# Refining a minibinder against a flavin reductase-like protein

The surface covered by this binder included a short helical stretch of the target, where charged and aromatic side chains sat side by side, along with neighboring loops and the edge of a strand. The target was a flavin reductase-like domain-containing protein from Methanobacteriaceae, possibly just one domain of it. All structures and binding effects described here were computed and would need confirming by experiment.

Target sequence: MKIDVDDSNWIRPMPNAIISCRSKDGHDNALAIGFISNIATDPLMIMVAIRPSRYSHEIIKETKNFVVNLPTKDFKREFDYLGSVSGYDEDKLTSINTTDADVINAPILTDCPINYECSLIDVYSPGSHDLFIGKVEKVHCDDKYLTKEKSVNWEKIDLL

Starting binder: GREKFDKYSDDLLRPILSAVFAFYEDGEEPENSDDLLELAFEKYKEKFPDYPDDEGYEVLEDIVEEFGDEDGVDAEEFFENVFWFFN

Co-folded model of the target and the binder:
């Protein structure tokens, strides 16, 4: 027998991701999110949902570039920090290891084993979050998590 | 839900989530929801001394009312609920 429950019961499982970006002035920022999905293949496209109040929203709308970083469980403290503290108030990446992306102009979080370099192709504003549609330009994976066919071995990675 | 917080500016809401994170990071377990509110408010005052005390307290009181549990306060559960509500 089914009963009604309220809409605070979001769909599960809900993946965890960190979005990183770089402003036109060269300021790097990152933001923890949970509203993310694959939305197309050939080319691969990813949707990330970001509240308009967050610094990363402004940056990505302007620069059209972002990186999706997938954290492991041992990166939980950093994930919580990046989702709690505002880039308007602090430089959030001073204590986090980064490198420059290969294709787009944004930072990659090197402690995250998988990274997707994305170019923004559209934004849709249905409600509380704006949906940023990104075309994936390049996928990085730490080589210790690859199969011999050079695919991601998802079972080896202790994702958050 | 979220609409009860629509009366608060983004500038005021922004330091609140940071203060809740600072409370959680300290690792002190609150005895009840009043203690939770007091601990979070002390972090707010400490980190954001230039922000209005009365308005910040009012927002935190609403957050503790929404996500707190009078009889059993789990700091991690409280933080996770606030975290995802504002993200």
């Amino acid at each position: 027998m089914k009963i009604d429950v309220d809409d605070s019961n979001w769909i599960r499982p809900m993946p965890n991701a960190i979005i990183s970006c770089r402003s036109k002035d060269g300021h790097d920022n990152a933001l923890a999110i949970g509203f993310i999905s694959n939305i197309a293949t050939d080319p691969l496209m990813i949707m990330v949902a970001i509240r308009p109040s967050r610094y990363s929203h402004e940056i990505i709308k302007e620069t059209k570039n972002f990186v999706v970083n997938l954290p492991t469980k041992d990166f939980k403290r950093e994930f919580d920090y990046l989702g709690s503290v505002s880039g308007y108030d602090e430089d959030k990446l001073t204590s986090i290891n980064t490198t420059d992306a290969d294709v787009i102009n944004a930072p990659i979080l090197t402690d995250c084993p998988i990274n997707y370099e994305c170019s923004l192709i559209d934004v849709y504003s249905p409600g509380s979050h704006d949906l940023f549609i990104g075309k994936v330009e390049k996928v990085h994976c730490d080589d210790k998590y690859l199969t011999k066919e050079k695919s991601v071995n998802w079972e080896k990675i202790d994702l958050l | 839900g979220r609409e009860k917080f629509d009366k608060y500016s983004d500038d005021l809401l922004r330091p609140i989530l940071s203060a809740v994170f600072a409370f959680y990071e300290d690792g002190e377990e609150p005895e009840n929801s009043d203690d939770l509110l007091e601990l979070a408010f002390e972090k707010y005052k400490e980190k954001f001394p230039d922000y209005p005390d009365d308005e910040g307290y009012e927002v935190l009181e609403d957050i503790v009312e929404e996500f707190g549990d009078e009889d059993g306060v789990d700091a991690e559960e409280f933080f996770e609920n606030v975290f995802w509500f504002f993200n």

The 87-residue binder met the target mainly through its second helix, its fifth helix and its C-terminus. At each step, substitutions were made in the current lead, meaning the best design so far, and the variant was compared with it.

## Step 1: F21W

Binder F21, in helix 2, rested against target D80, Y81 and S84. With tryptophan there, the design underperformed the starting binder in silico and was dropped. The larger ring reached the same residues, so the contacts did not explain the result, though the site may have had little room for extra bulk.

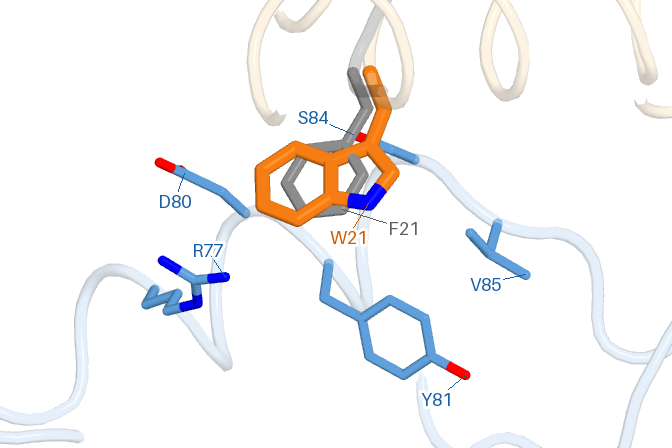
F21W near target D80, Y81 and S84, with the old side chain in gray, the new one in orange and target residues in blue. Each close-up shows one of several predicted models, with close polar atoms joined by dashes; only those that persist from model to model count as bonds in the text.

## Step 2: E80P

In helix 5, binder E80 formed a salt bridge with target K76 but also lay near the like-charged target D80. The proline variant was expected to be a weaker binder and was set aside. Proline made no lasting contact with the target. Losing the bridge probably outweighed any relief from repulsion, and proline, which lacks a backbone NH, may also have disturbed the helix.

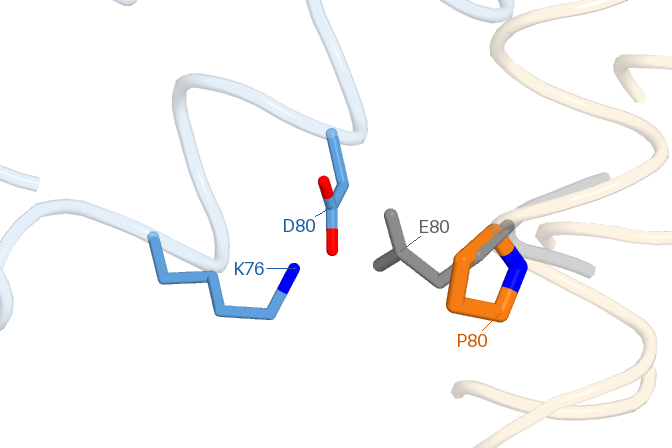
E80P beside target K76 and D80.

## Step 3: R2Y+E25D

Binder R2, in helix 1, sat close to another positive charge, target R51, while binder E25, in helix 2, paired with target R77. The double substitution outperformed the starting design in silico and became the current lead.

Y2 only grazed target S8, and the shorter D25 kept the salt bridge. Removing the repulsion was a plausible source of the gain, but neither substitution was tested alone.

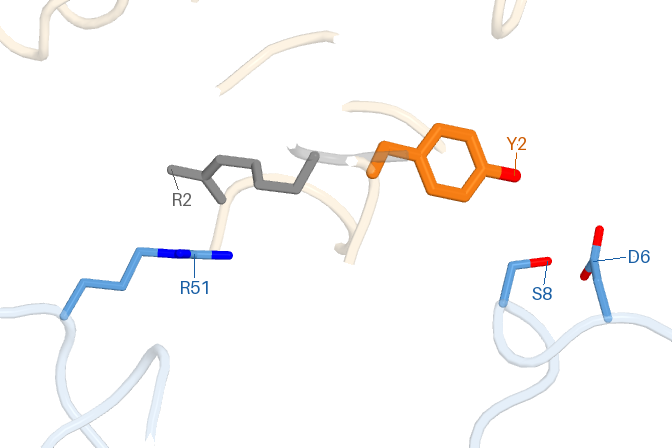
R2Y with target D6, S8 and R51.

## Step 4: R14D+D25E

Binder R14, in helix 2, lay along target S86, Y88 and D89 and formed a salt bridge with D89. Binder D25 was paired with target R77. A much weaker binder was expected from this combination, and it was discarded.

D14 found other partners, hydrogen-bonding to target S53 and pairing with target R54, while binder D10 lost its contact with S53. E25 still bridged to R77. Suspicion therefore fell mainly on giving up the arginine's loop contacts, although the pair could not be separated.

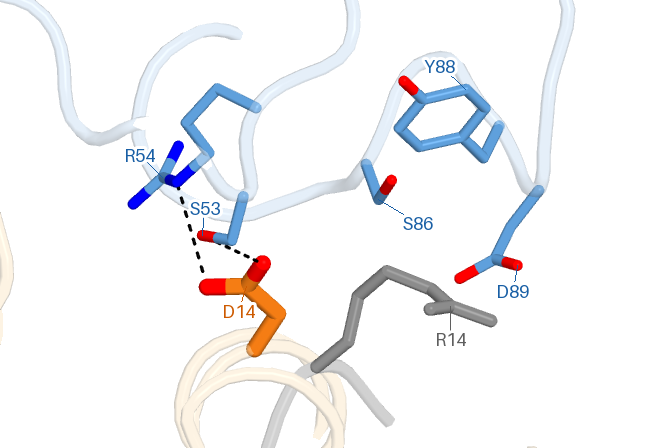
R14D among target S53, R54, S86, Y88 and D89.

## Step 5: K47E+F85L

Binder K47, in helix 3, made a salt bridge with target E90, and binder F85, in helix 5, hydrogen-bonded to target R51 through its backbone. In silico, the variant performed about as well as the current lead, which stayed in place.

E47 lost the bridge, whereas L85 kept the backbone bond, which needs no particular side chain. Elsewhere, binder Y2 reached target W10 and binder R14 left target Y88. Either these changes mattered little or they offset one another.

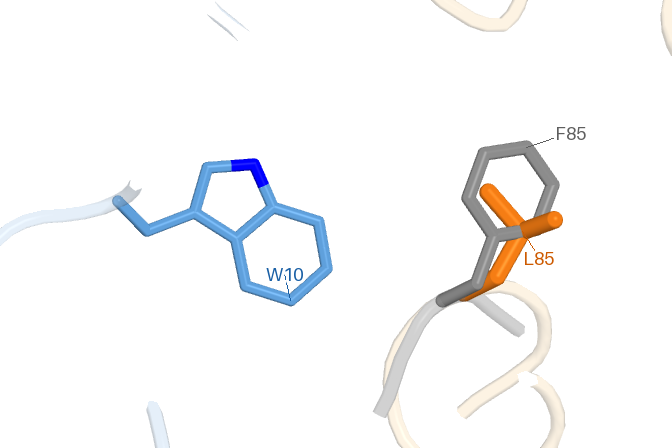
F85L next to target W10.

## Step 6: D25A

The carboxylate of binder D25 paired with target R77. Replacing it with alanine gave a design that underperformed in silico, so aspartate stayed. Alanine scarcely reached the arginine and offered it no countercharge, which suggested that the salt bridge was a useful one.

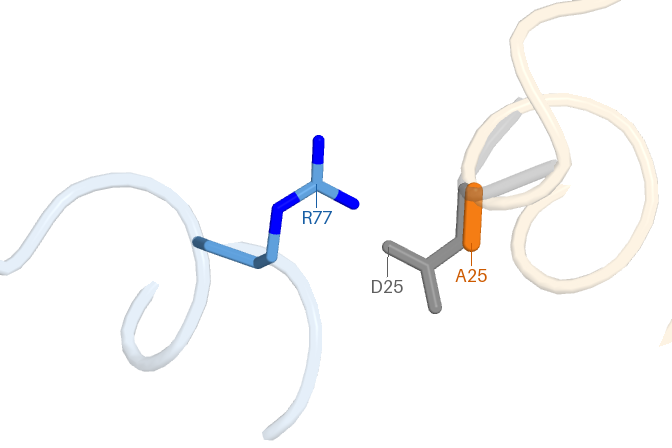
D25A opposite target R77.

## Step 7: F21Y+W84L

Binder F21 contacted target D80, Y81 and S84, while binder W84, in helix 5, nestled among target W10, M14, I33, G34 and F79. This variant was expected to be a far weaker binder than the current lead and went no further.

Binder Y21 kept the same neighbors, but L84 reached only target W10 and M14. The bridge from binder K47 to target E90 also disappeared. An underfilled hydrophobic pocket was the likeliest explanation, though the added hydroxyl at binder position 21 could have contributed.

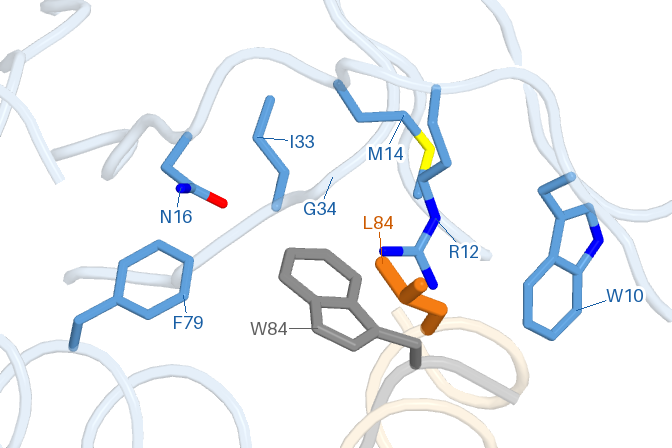
W84L amid target W10, M14, I33, G34 and F79.

## Step 8: F21N

Here binder F21, whose ring covered target D80, Y81 and S84, was exchanged for asparagine alone. The result underperformed by a wide margin in silico and was rejected.

N21 touched only target S84, and binder R14 lost some of its contact with target D89. A small polar amide probably could not replace the ring's broad nonpolar face. Together with the tryptophan result, this suggested that phenylalanine was close to the best size for the site.

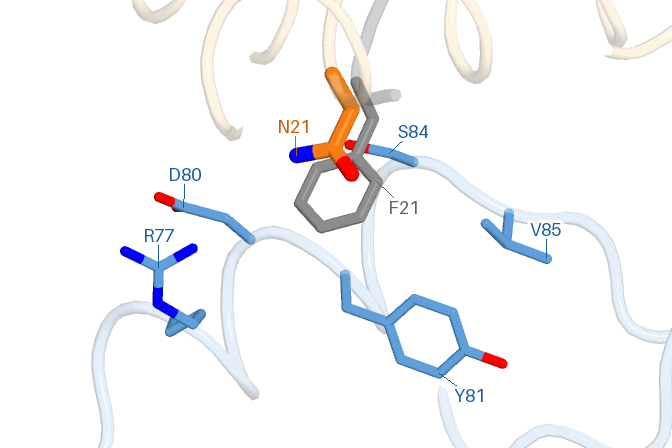
F21N facing target D80, Y81 and S84.

## Step 9: R14K

Binder R14 combined close contact along target S86, Y88 and D89 with a salt bridge to D89. Lysine, which carries the same charge, was expected to make a much weaker binder, and arginine was retained.

K14 merely brushed target S53, S84, S86 and Y88, and the bridge was gone. Charge alone was apparently insufficient. Arginine's longer reach and flat guanidinium group probably let it lie against the loop and engage the carboxylate at once, which neither lysine nor aspartate managed.

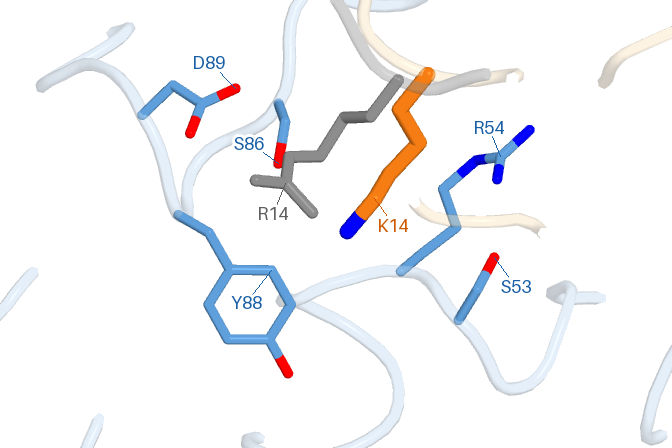
R14K near target S53, S86, Y88 and D89.

## Step 10: A22Y

Binder A22, in helix 2, had no consistent contact with the target. The tyrosine variant was expected to be a stronger binder and took over as the current lead, carrying R2Y+E25D with it.

Y22 settled against target V85 and hydrogen-bonded to target E90. Binder S18 also came into contact with V85, while binder K47 lost its bridge to E90. Tyrosine seemed to suit this mixed patch, with a ring for the nonpolar valine and a hydroxyl for the carboxylate.

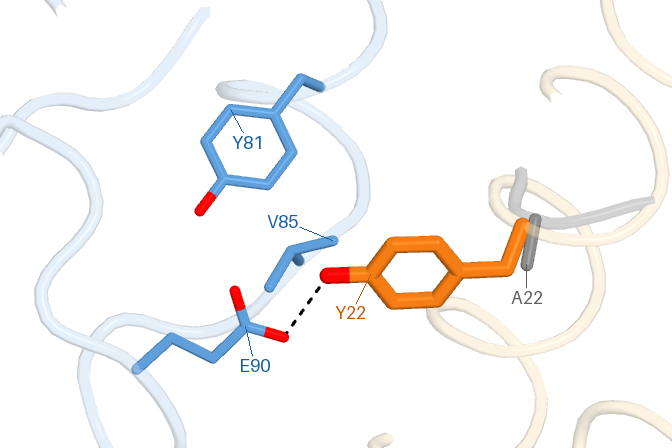
A22Y with target Y81, V85 and E90.

## Step 11: S18N+F83Q

Binder S18, in helix 2, touched target V85, and binder F83, in helix 5, lay across target F79, D80 and G83. In silico, the pair heavily underperformed the current lead and was not kept.

N18 still touched V85. Binder Q83 stayed against target G83 and hydrogen-bonded to the backbone of target D80, but no longer met target F79. Binder W84 also lost target I33. New hydrogen bonds, including some at the binder's C-terminus, apparently could not make up for the lost nonpolar contact, although S18N may have shared the blame.

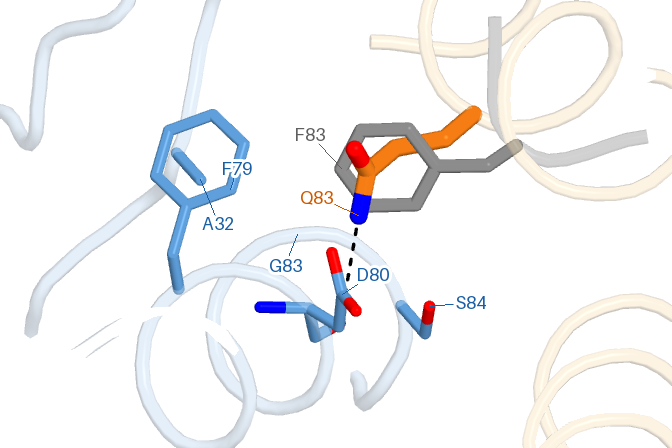
F83Q beside target F79, D80 and G83.

## Step 12: N87S

In the current lead, the binder's terminal N87 hydrogen-bonded to the backbone of target A32 and G34, and used its own backbone to bond with target R51 and H129. Serine left the expected binding essentially unchanged, and the lead was not replaced.

S87 kept the bonds to R51 and H129 but lost those to A32 and G34. The main chain thus seemed to matter more here than the side-chain amide.

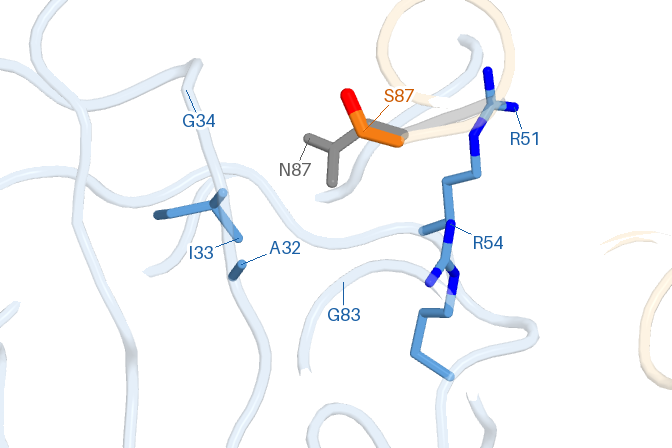
N87S near target A32, G34 and R51.

## Step 13: F48L

Binder F48, in a loop, leaned on target D89. The leucine variant was on a par with the current lead in silico, so phenylalanine remained.

L48 made only glancing contact, and binder R14 lost its salt bridge to target D89. However, binder Y51 now touched and hydrogen-bonded to D89, and binder L17 met target S84. These gains may have balanced the losses.

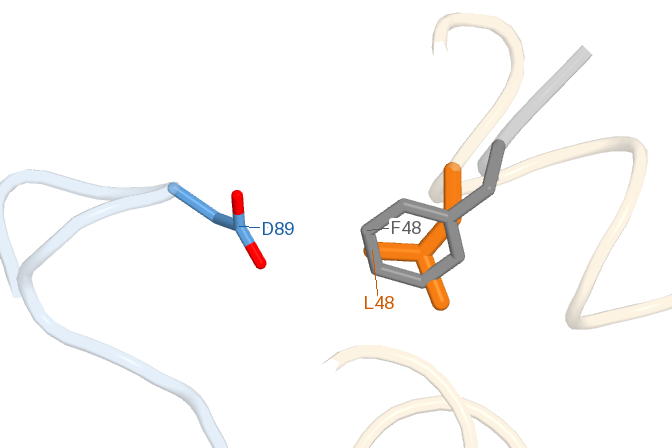
F48L alongside target D89.

## Step 14: W84Y

Binder W84 filled the space bounded by target W10, M14, I33, G34 and F79. With tyrosine in its place, the design was expected to be a weaker binder and was dropped.

Y84 hydrogen-bonded to target N16 but, of the original neighbors, kept only W10. Like leucine earlier, it was probably too small to span the site as the fused rings of tryptophan did.

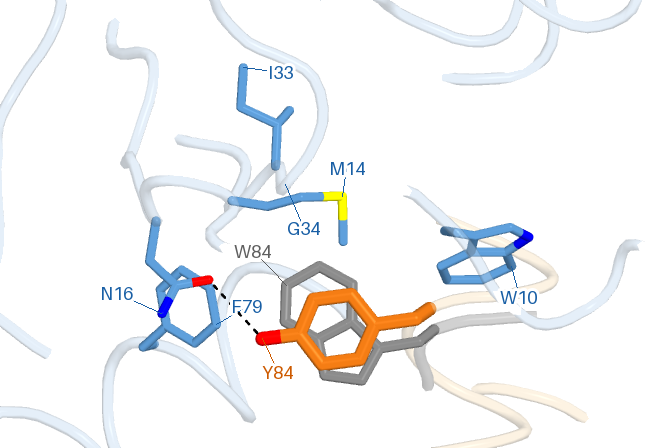
W84Y among target W10, M14, N16, I33, G34 and F79.

## Step 15: F79L

Binder F79, in helix 5, rested on target D80. Changing it to leucine produced a variant that greatly underperformed in silico and was discarded.

L79 still touched D80, so its own contacts did not account for the drop. Nearby, binder F83 traded target D80 for A32, and binder W84 lost target I33. The ring at binder position 79 may have helped to hold these aromatic neighbors in place.

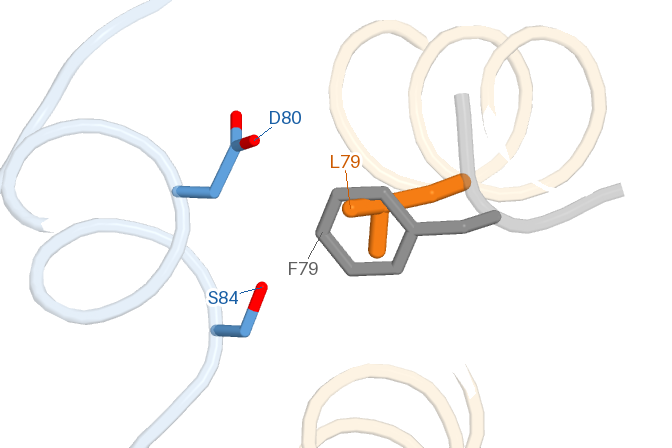
F79L next to target D80 and S84.

## Step 16: Y22N+F83V

Binder Y22 engaged target V85 and E90, while binder F83 covered target F79, D80 and G83. The combined variant underperformed the current lead in silico and was set aside.

The binder adopted a different position on the target. N22 made no persistent contact, and V83 sat against target A32, I33 and F79. The salt bridges from binder R14 to target D89 and from binder E80 to target K76 both broke. Shrinking both aromatic side chains probably allowed the movement, but their separate effects were unknown.

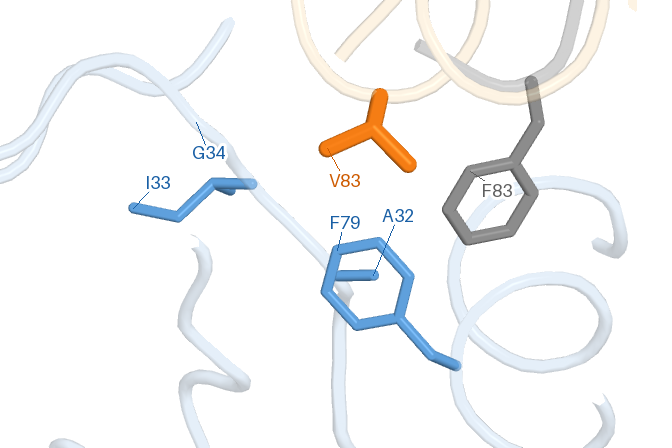
F83V with target A32, I33, G34 and F79, showing the old binder superimposed on the new pose.

## The final design

The best design overall came from step 10 and carried R2Y+A22Y+E25D. It far outperformed the starting binder in silico, and its interface was predicted with confidence.

Final binder: GYEKFDKYSDDLLRPILSAVFYFYDDGEEPENSDDLLELAFEKYKEKFPDYPDDEGYEVLEDIVEEFGDEDGVDAEEFFENVFWFFN

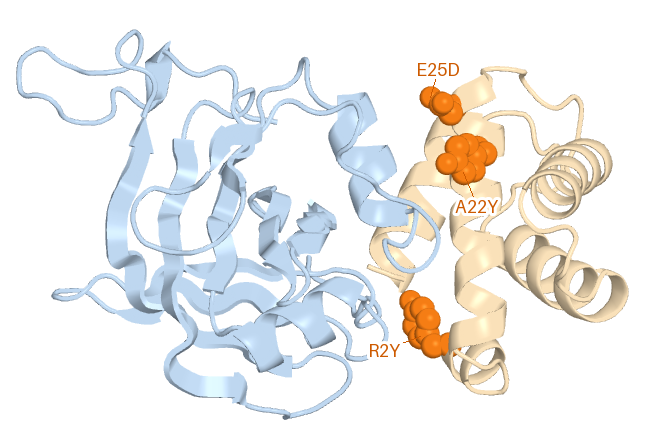
The final complex, with the target in pale blue, the binder in pale orange and the side chains that differ from the start as orange spheres.

## What the predictions favored for this target

The predictions favored an aromatic center: phenylalanine at binder position 21 against target Y81 and its neighbors, tryptophan at binder position 84 between target W10, M14, I33 and F79, and phenylalanine at binder position 79. Binder F83 also appeared valuable, though it was only changed in pairs. Tyrosine at binder position 22 extended the interface to target V85 and E90.

Around this center, the models preferred arginine at binder position 14 for the target's S86 to D89 loop, and acidic residues at binder positions 25 and 80 for target R77 and K76. The binder's C-terminus bonded to the target largely through its backbone, and positions 85 and 87 tolerated the substitutions tried, as did positions 47 and 48.

The changes to avoid were shrinking the central aromatics, enlarging binder F21, treating lysine as equivalent to binder R14 and putting proline in helix 5. On less direct evidence, the predictions also disfavored a positive charge at binder position 2, near target R51.